The target is large ribosomal subunit protein uL23, from Planctomycetota.

Target sequence: MRDPRQIVLRPLLNEKGELLKQRVRAYPFEVAVSATKIEIRNAIEQIFDNVKVVAVRTMMRKGKMRRLRYKTGRTRHWKRALVFLSPDSTIDM

Starting antibody Fv, with each chain numbered sequentially: VH: EVQLVESGGGLVQPGGSLRLSCAASGFILFYRRIHWVRQAPGKGLEWVASISHFIDDIYYADSVKGRFTISADTSKNTAYLQMNSLRAEDTAVYYCARNTSSGSRGALDYWGQGTLVTVSS VL: DIQMTQSPSSLSASVGDRVTITCRASQSIGNDLAWYQQKPGKAPKLLIYSASSLQSGVPSRFSGSRSGTDFTLTISSLQPEDFATYYCQQSDSFPYTFGQGTKVEIK

The predicted pose of the binder on its target:
Amino acid sequence: MRDPRQIVLRPLLNEKGELLKQRVRAYPFEVAVSATKIEIRNAIEQIFDNVKVVAVRTMMRKGKMRRLRYKTGRTRHWKRALVFLSPDSTIDM
Amino acid sequence: EVQLVESGGGLVQPGGSLRLSCAASGFILFYRRIHWVRQAPGKGLEWVASISHFIDDIYYADSVKGRFTISADTSKNTAYLQMNSLRAEDTAVYYCARNTSSGSRGALDYWGQGTLVTVSS
Amino acid sequence: DIQMTQSPSSLSASVGDRVTITCRASQSIGNDLAWYQQKPGKAPKLLIYSASSLQSGVPSRFSGSRSGTDFTLTISSLQPEDFATYYCQQSDSFPYTFGQGTKVEIK
């Protein structure tokens, strides 16, 4: 199994706040572009105590535009995951 | 099983320095918030500092700001407290503790055994 | 900073007694309140988190409750192993702050 630190990279805290406002119980993370839904589920369950993942949804996102001296470039594409937990499970972020 | 083991305490003169270590096992420190909490002899508990690499933030109690630095080496699964310009009132048992949460809220669900720091002339 | 005022400072009770310890926050902290037990020479142990949730492995005789900014730890039937000092702690905001502690002595 891959090291979870190579799969789950950071929480998306701004997106978590928006999901709560919409009453969506999902936990958004940036994950490795190469990570599969199975790898993400296994990593989350290994990282957090007493967590049961019931679904994972992934999507590719465009990088942000940045200005670097005399030119503009786009940062790398990245992978976003929404992790859904069983009713008895939570992740405090 | 989750364990935290502190080390590095000892006797030091005022103005001196010590570095405390908190070796974690049974969980991946990168994803959890770690705190230092101290207890002066015969006194209550005082929160000192907090770090989360996953959330990417650090906080200090006002009494230690500018003198103490909390850090972690996630490859060694170990947190540290660098204590400089030590004073007599820093004399305490120092505990490291894991937060139930990676964020700013939560409880301290696992504690180490503590390491004694004595600052005396 | 949020002050946590704990009462009583100490109490003496018999095995089997119902014991209550209270903790008052100086401002609203929601349910971000934990209770710890500490025996002499040992690290604190988490009993209750989120004001009323029992930590895994903690006997069910321990319970917590909240009324506004007042929080209560209850031991429904005191046991000899419950001789300890108890602390409340808020985690609503940094700095985290603890009550001054309540020492429970068994008669």

Every structure and every shift in binding described here is computed, and none has been checked by experiment.

What happens with F to H at VH position 54? This CDR-H2 phenylalanine rests against the target's V8, R10, P11 and F29.

Prediction: Binding is sharply reduced in the calculation, and no reliable pose emerges, so the starting design remains the parent. Histidine keeps a ring, but is probably too polar for this largely hydrophobic patch.

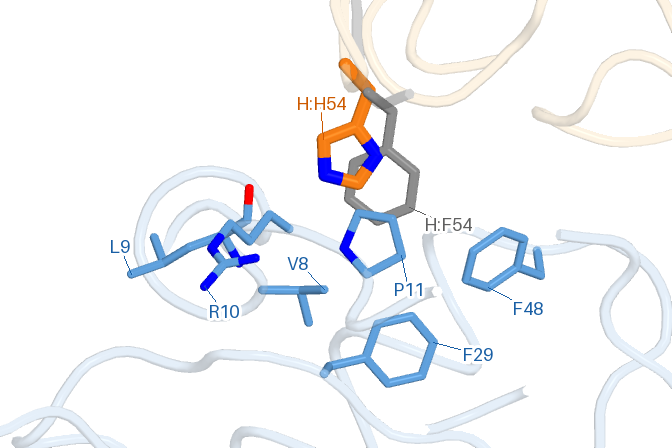
F to H at VH position 54, overlaid on the parent's pose, with the old side chain gray, the new one orange and target residues including V8, P11 and F29 blue. Dashes in these pictures mark polar contacts in a single prediction; some don't hold up in repeat predictions, and the text doesn't count them.

How about Y to N at VH position 31, in CDR-H1? The tyrosine lies against target P4, R5, V8 and I47, and hydrogen bonds to the backbone of P4, R5 and V8.

Prediction: The calculation strongly disfavors this variant and cannot place it with confidence. A short polar amide likely covers little of the surface that the ring did.

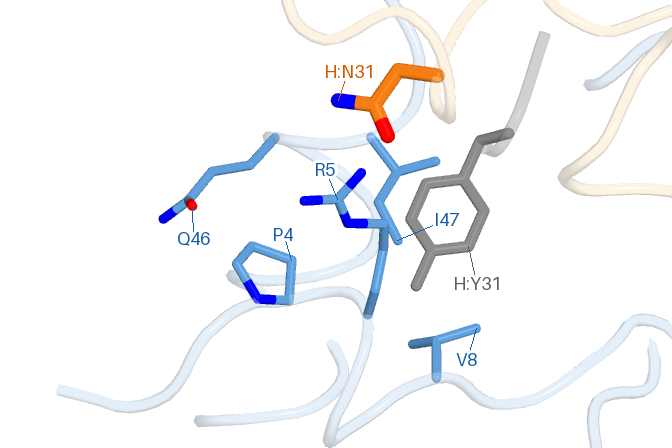
Y to N at VH position 31, beside target P4, R5, V8 and I47.

What does F to L at VH position 54 do, putting an aliphatic side chain where the ring meets target V8, R10, P11 and F29?

Prediction: Predicted affinity is much lower, with no dependable model of the complex. Together with the histidine result, this suggests that the site needs phenylalanine's size and flat shape as well as its nonpolar character.

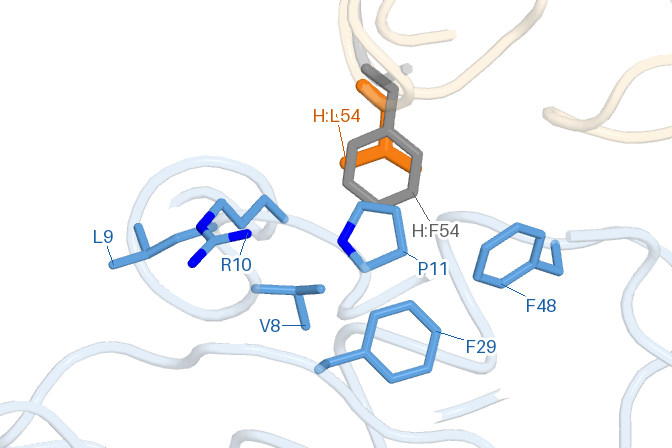
F to L at VH position 54, near target V8, R10, P11 and F29.

What if Y to R at VH position 31 comes with S to T at VH position 101? The tyrosine covers target P4, R5, V8 and I47, while the CDR-H3 serine touches target D92.

Prediction: The pair is predicted to be highly deleterious, and its pose is uncertain. A positive charge beside target R5 is a plausible cause, but the effects of the substitutions cannot be separated.

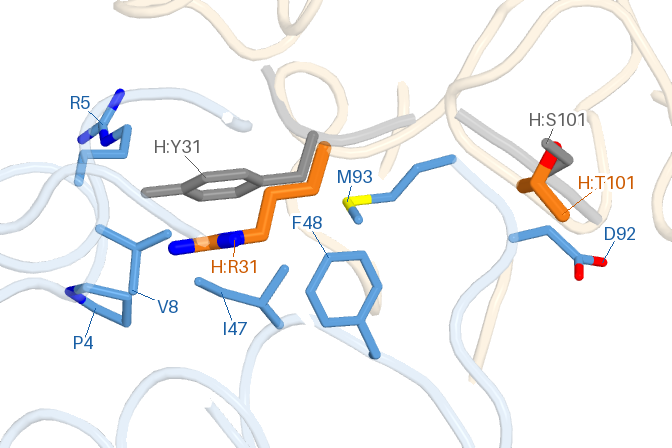
Y to R at VH position 31 and S to T at VH position 101, overlaid on the parent's pose with target R5, I47 and D92.

How does Y to W at VH position 31 fare, with a larger aromatic replacing the ring against target P4, R5, V8 and I47?

Prediction: Tryptophan is predicted to diminish binding greatly, and the variant finds no convincing pose. Aromaticity alone seems insufficient, perhaps because the fused rings are too bulky for the space.

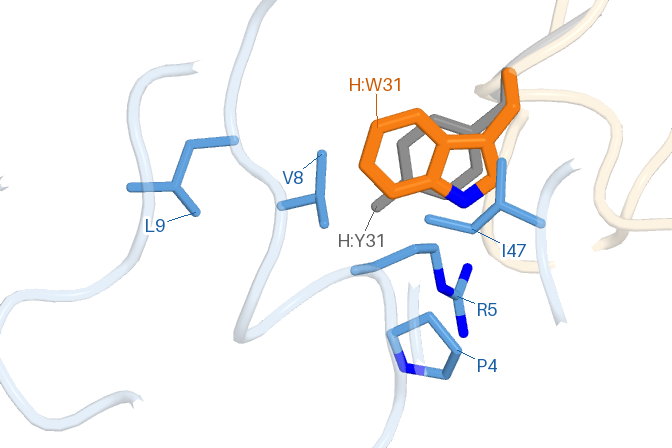
Y to W at VH position 31, overlaid on the parent's pose with target P4, R5, V8 and I47.

What comes of G to H at VH position 103? This CDR-H3 glycine only grazes D92 and M93 at the target's C terminus.

Prediction: Predicted binding is essentially unchanged, and the parent is kept. VH H103 hydrogen bonds to the backbone of target D88, and through its own backbone to target T90. VH F54 and I55 reach target M93, and VH S101 trades target D92 for F48. However, hydrogen bonds from VH T74 to target R5 and from VH S102 to target D92 disappear, so gains and losses may cancel.

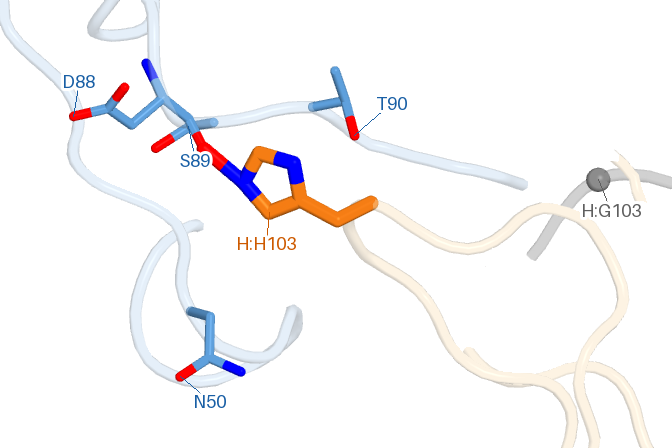
G to H at VH position 103, with the parent overlaid on the new pose near target D88 and T90.

What about Y to G at VH position 31, which removes the side chain contacting target P4, R5, V8 and I47?

Prediction: Predicted affinity is lower, though the drop is smaller than with asparagine, arginine or tryptophan. There is no trustworthy pose to explain this, but an empty space may cost less than an ill-suited occupant.

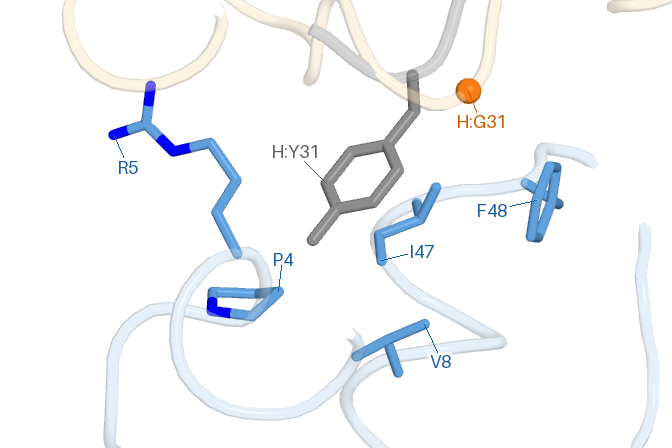
Y to G at VH position 31, with target P4, R5, V8 and I47.

What is the effect of F to Y at VL position 94, a CDR-L3 residue with no consistent target contact?

Prediction: The substitution is predicted to be neutral and is not carried forward. The tyrosine makes no lasting contact either, so its hydroxyl presumably has nothing on the target to engage.

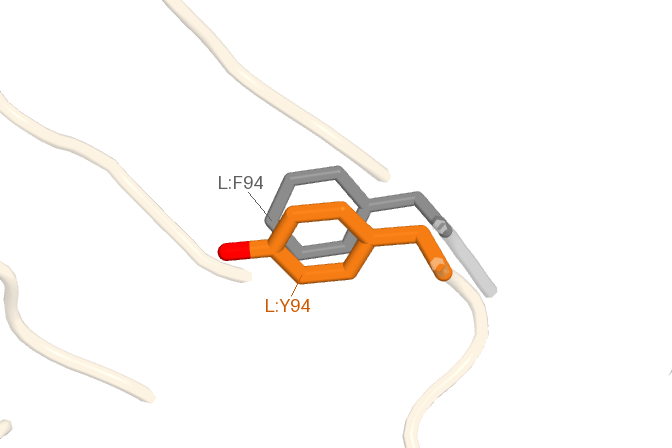
F to Y at VL position 94, with no target residue near enough to draw.

What happens with Y to F at VH position 31? The tyrosine's ring meets target P4, R5, V8 and I47, and the residue hydrogen bonds to the nearby target backbone.

Prediction: Predicted binding is improved, and this variant becomes the parent. VH F31 keeps the same packing partners without the hydrogen bonds. A buried hydroxyl must give up its bonds to water, and here the replacements may not repay that cost. The fit of the ring appears to be what matters.

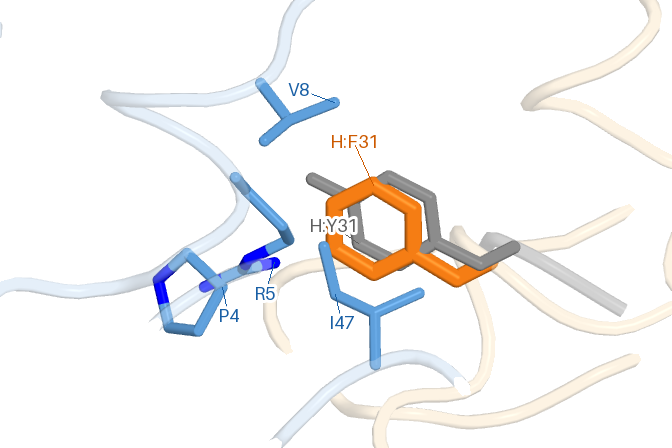
Y to F at VH position 31, against target P4, R5, V8 and I47.

How do R to N at VH position 32 and G to M at VH position 103 fare together? The CDR-H1 arginine forms a salt bridge with target D49, and the glycine brushes target D92 and M93.

Prediction: This combination is heavily disfavored by the calculation, which settles on no clear pose. Losing the salt bridge is a likely contributor, although the methionine could share the blame.

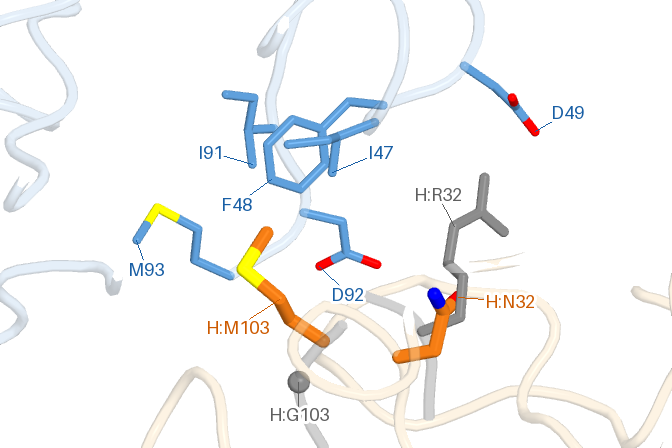
R to N at VH position 32 and G to M at VH position 103, with target D49, D92 and M93.

What if F to H at VH position 54 is paired with S to N at VH position 102? The phenylalanine contacts target V8, R10, P11 and F29, and the CDR-H3 serine shares a backbone-to-backbone hydrogen bond with target D92.

Prediction: Predicted affinity falls far below the parent's, and the binding mode is unresolved. Histidine alone was already predicted to be very damaging, so this says little about the asparagine.

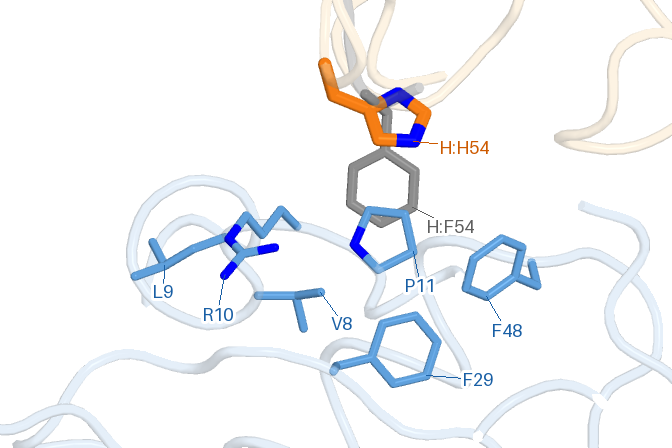
F to H at VH position 54, overlaid on the parent's pose with target V8, R10, P11 and F29.

How does I to L at VH position 55 play out? This CDR-H2 isoleucine leans on L13 in a target loop.

Prediction: The swap is predicted to be strongly deleterious, leaving no reliable pose. The isomers differ only in branching, which might affect the fit or the shape of CDR-H2, but the contacts do not explain so large an effect.

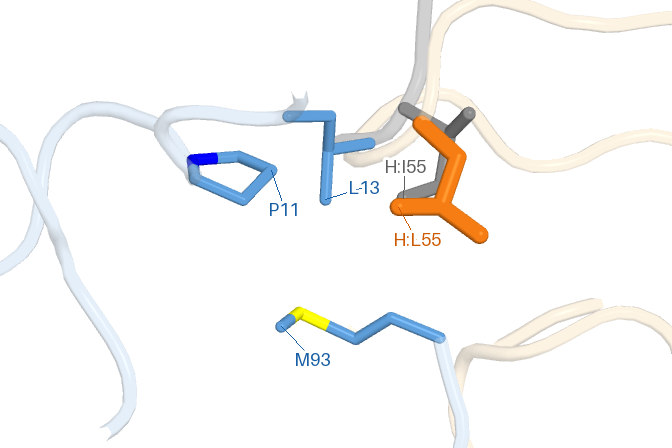
I to L at VH position 55, near target P11, L13 and M93.

What follows from F to K at VH position 30, where the CDR-H1 ring lies against R5 on a target helix?

Prediction: Lysine is predicted to diminish binding. It still touches target R5, but an aromatic ring can interact favorably with arginine, whereas another positive charge probably brings some repulsion.

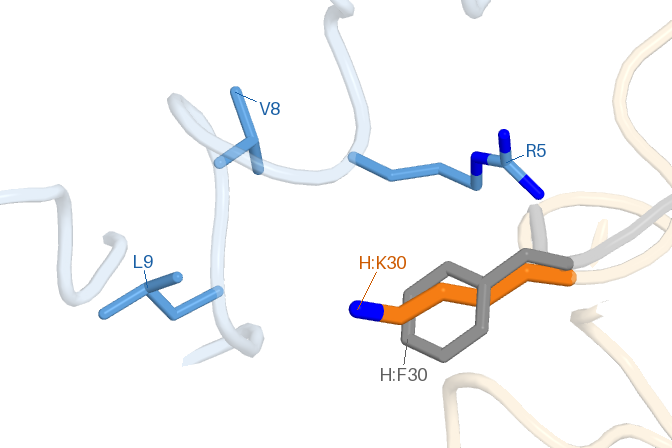
F to K at VH position 30, beside target R5, V8 and L9.

What does F to Q at VH position 31 do to the parent, whose ring sits among target P4, R5, V8 and I47?

Prediction: Predicted binding is greatly reduced, and the complex cannot be modelled with confidence. As with asparagine, a polar amide seems a poor stand-in for a nonpolar ring.

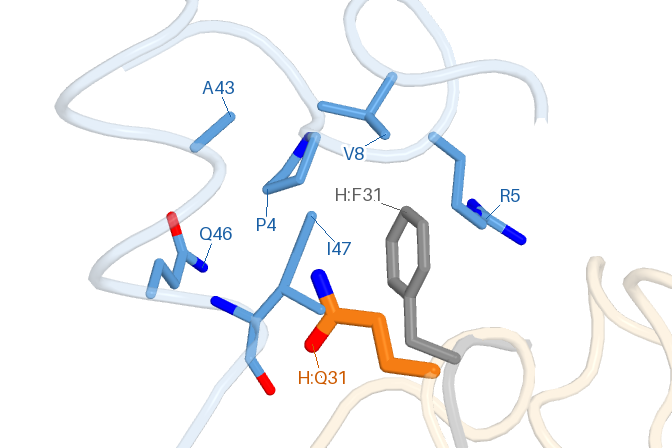
F to Q at VH position 31, overlaid on the parent's pose with target P4, R5, V8 and I47.

How about S to N at VH position 101 together with S to N at VL position 53? The VH serine touches target D92, while the VL serine, in CDR-L2, has no regular partner on the target.

Prediction: The variant is favored by the calculation, and both substitutions pass into the new parent. VH N101 nestles against target F48 and D49, hydrogen bonds to the D49 backbone, and pairs its own backbone with that of target D92. VL N53 still makes no stable contact. That points to the VH amide as the likelier cause, though neither substitution is tested alone.

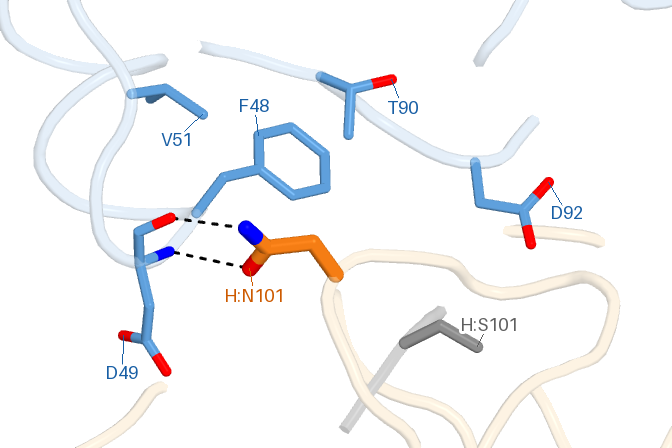
S to N at VH position 101, with target F48, D49 and D92.

What happens when N to V at VH position 101 joins G to D at VH position 103? The asparagine engages target F48, D49 and D92, and the glycine just skims D92.

Prediction: Predicted affinity is far lower, with no credible pose. Valine cannot make side-chain hydrogen bonds, and aspartate brings a negative charge near target D92, so either or both could be responsible.

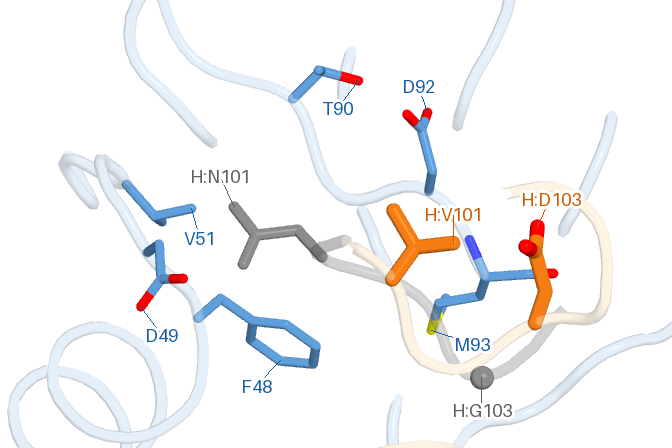
N to V at VH position 101 and G to D at VH position 103, near target F48, D49 and D92.

How does I to L at VH position 55 behave in the current parent, where the isoleucine still rests on target L13?

Prediction: Once again the calculation strongly disfavors leucine and yields no firm pose. The same result in a different background suggests that this position is sensitive to side-chain shape.

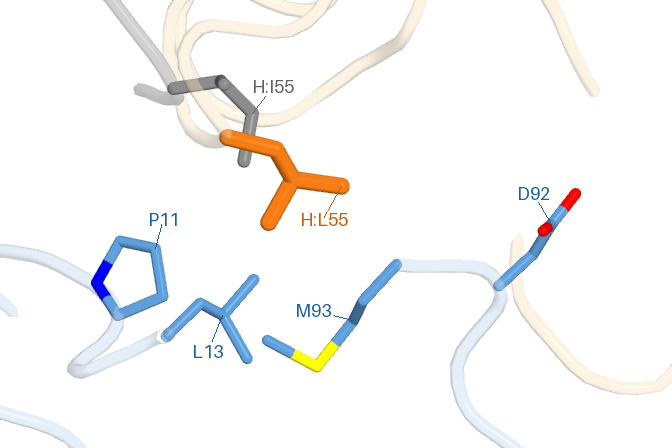
I to L at VH position 55, with target P11, L13, D92 and M93.

What about N to R at VH position 99, a CDR-H3 asparagine with no persistent contact to the target?

Prediction: Arginine is predicted to boost binding substantially, and the variant becomes the parent. VH R99 lies against target D92 and M93, forming a salt bridge with D92 and a hydrogen bond to its backbone. Elsewhere, VH I55 picks up target M93, while VH N101 and S102 gain hydrogen bonds to the backbones of target I47 and D49, respectively. The long, positive side chain probably suits the target's acidic tail and may help seat the rest of the loop.

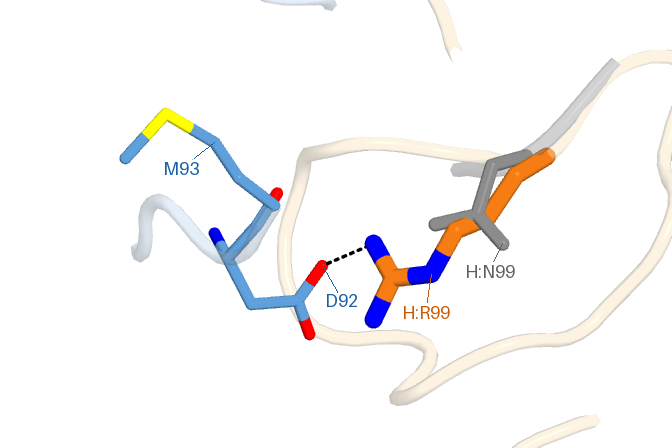
N to R at VH position 99, beside target D92 and M93.

This variant is the best design overall, with a confidently modelled interface and much higher predicted affinity than the start. It carries Y to F at position 31, N to R at position 99 and S to N at position 101 in VH, plus S to N at position 53 in VL.

Final design: VH: EVQLVESGGGLVQPGGSLRLSCAASGFILFFRRIHWVRQAPGKGLEWVASISHFIDDIYYADSVKGRFTISADTSKNTAYLQMNSLRAEDTAVYYCARRTNSGSRGALDYWGQGTLVTVSS VL: DIQMTQSPSSLSASVGDRVTITCRASQSIGNDLAWYQQKPGKAPKLLIYSASNLQSGVPSRFSGSRSGTDFTLTISSLQPEDFATYYCQQSDSFPYTFGQGTKVEIK

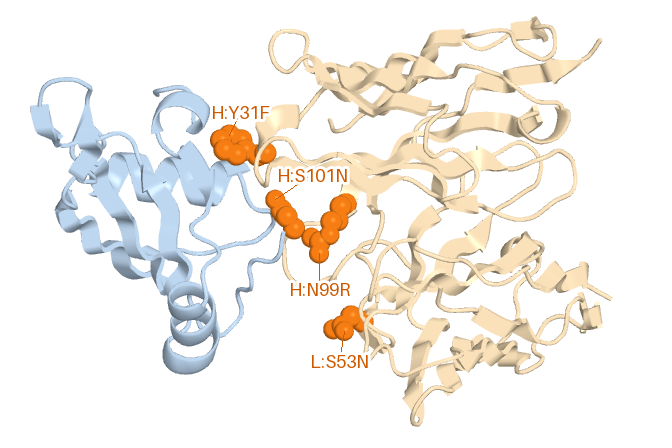
The whole final complex, with the target pale blue, the binder pale orange and side chains that differ from the start as orange spheres.

For this target, the predictions favor closely fitted hydrophobic side chains in CDR-H1 and CDR-H2. They prefer phenylalanine at VH 31 against target P4, R5, V8 and I47, phenylalanine at VH 54 on the patch around target P11 and F29, and isoleucine at VH 55 against target L13 and M93. Beside target R5, phenylalanine at VH 30 is preferred to lysine.

Around the target's acidic loops, they favor positive charge and hydrogen bonding: arginine at VH 99 for target D92, and probably asparagine at VH 101 for the target backbone at I47 and D49. VH R32 and R98 form modelled salt bridges with target D49, though their individual worth is untested, and the backbone of VH 103 to 105 also holds target D92. VL makes no steady contact in the final model.

The calculations argue against polar, charged, oversized or missing side chains at VH 31, histidine or leucine at VH 54, and leucine at VH 55. Less certainly, they caution against removing VH R32 or placing like charges beside target R5 and D92.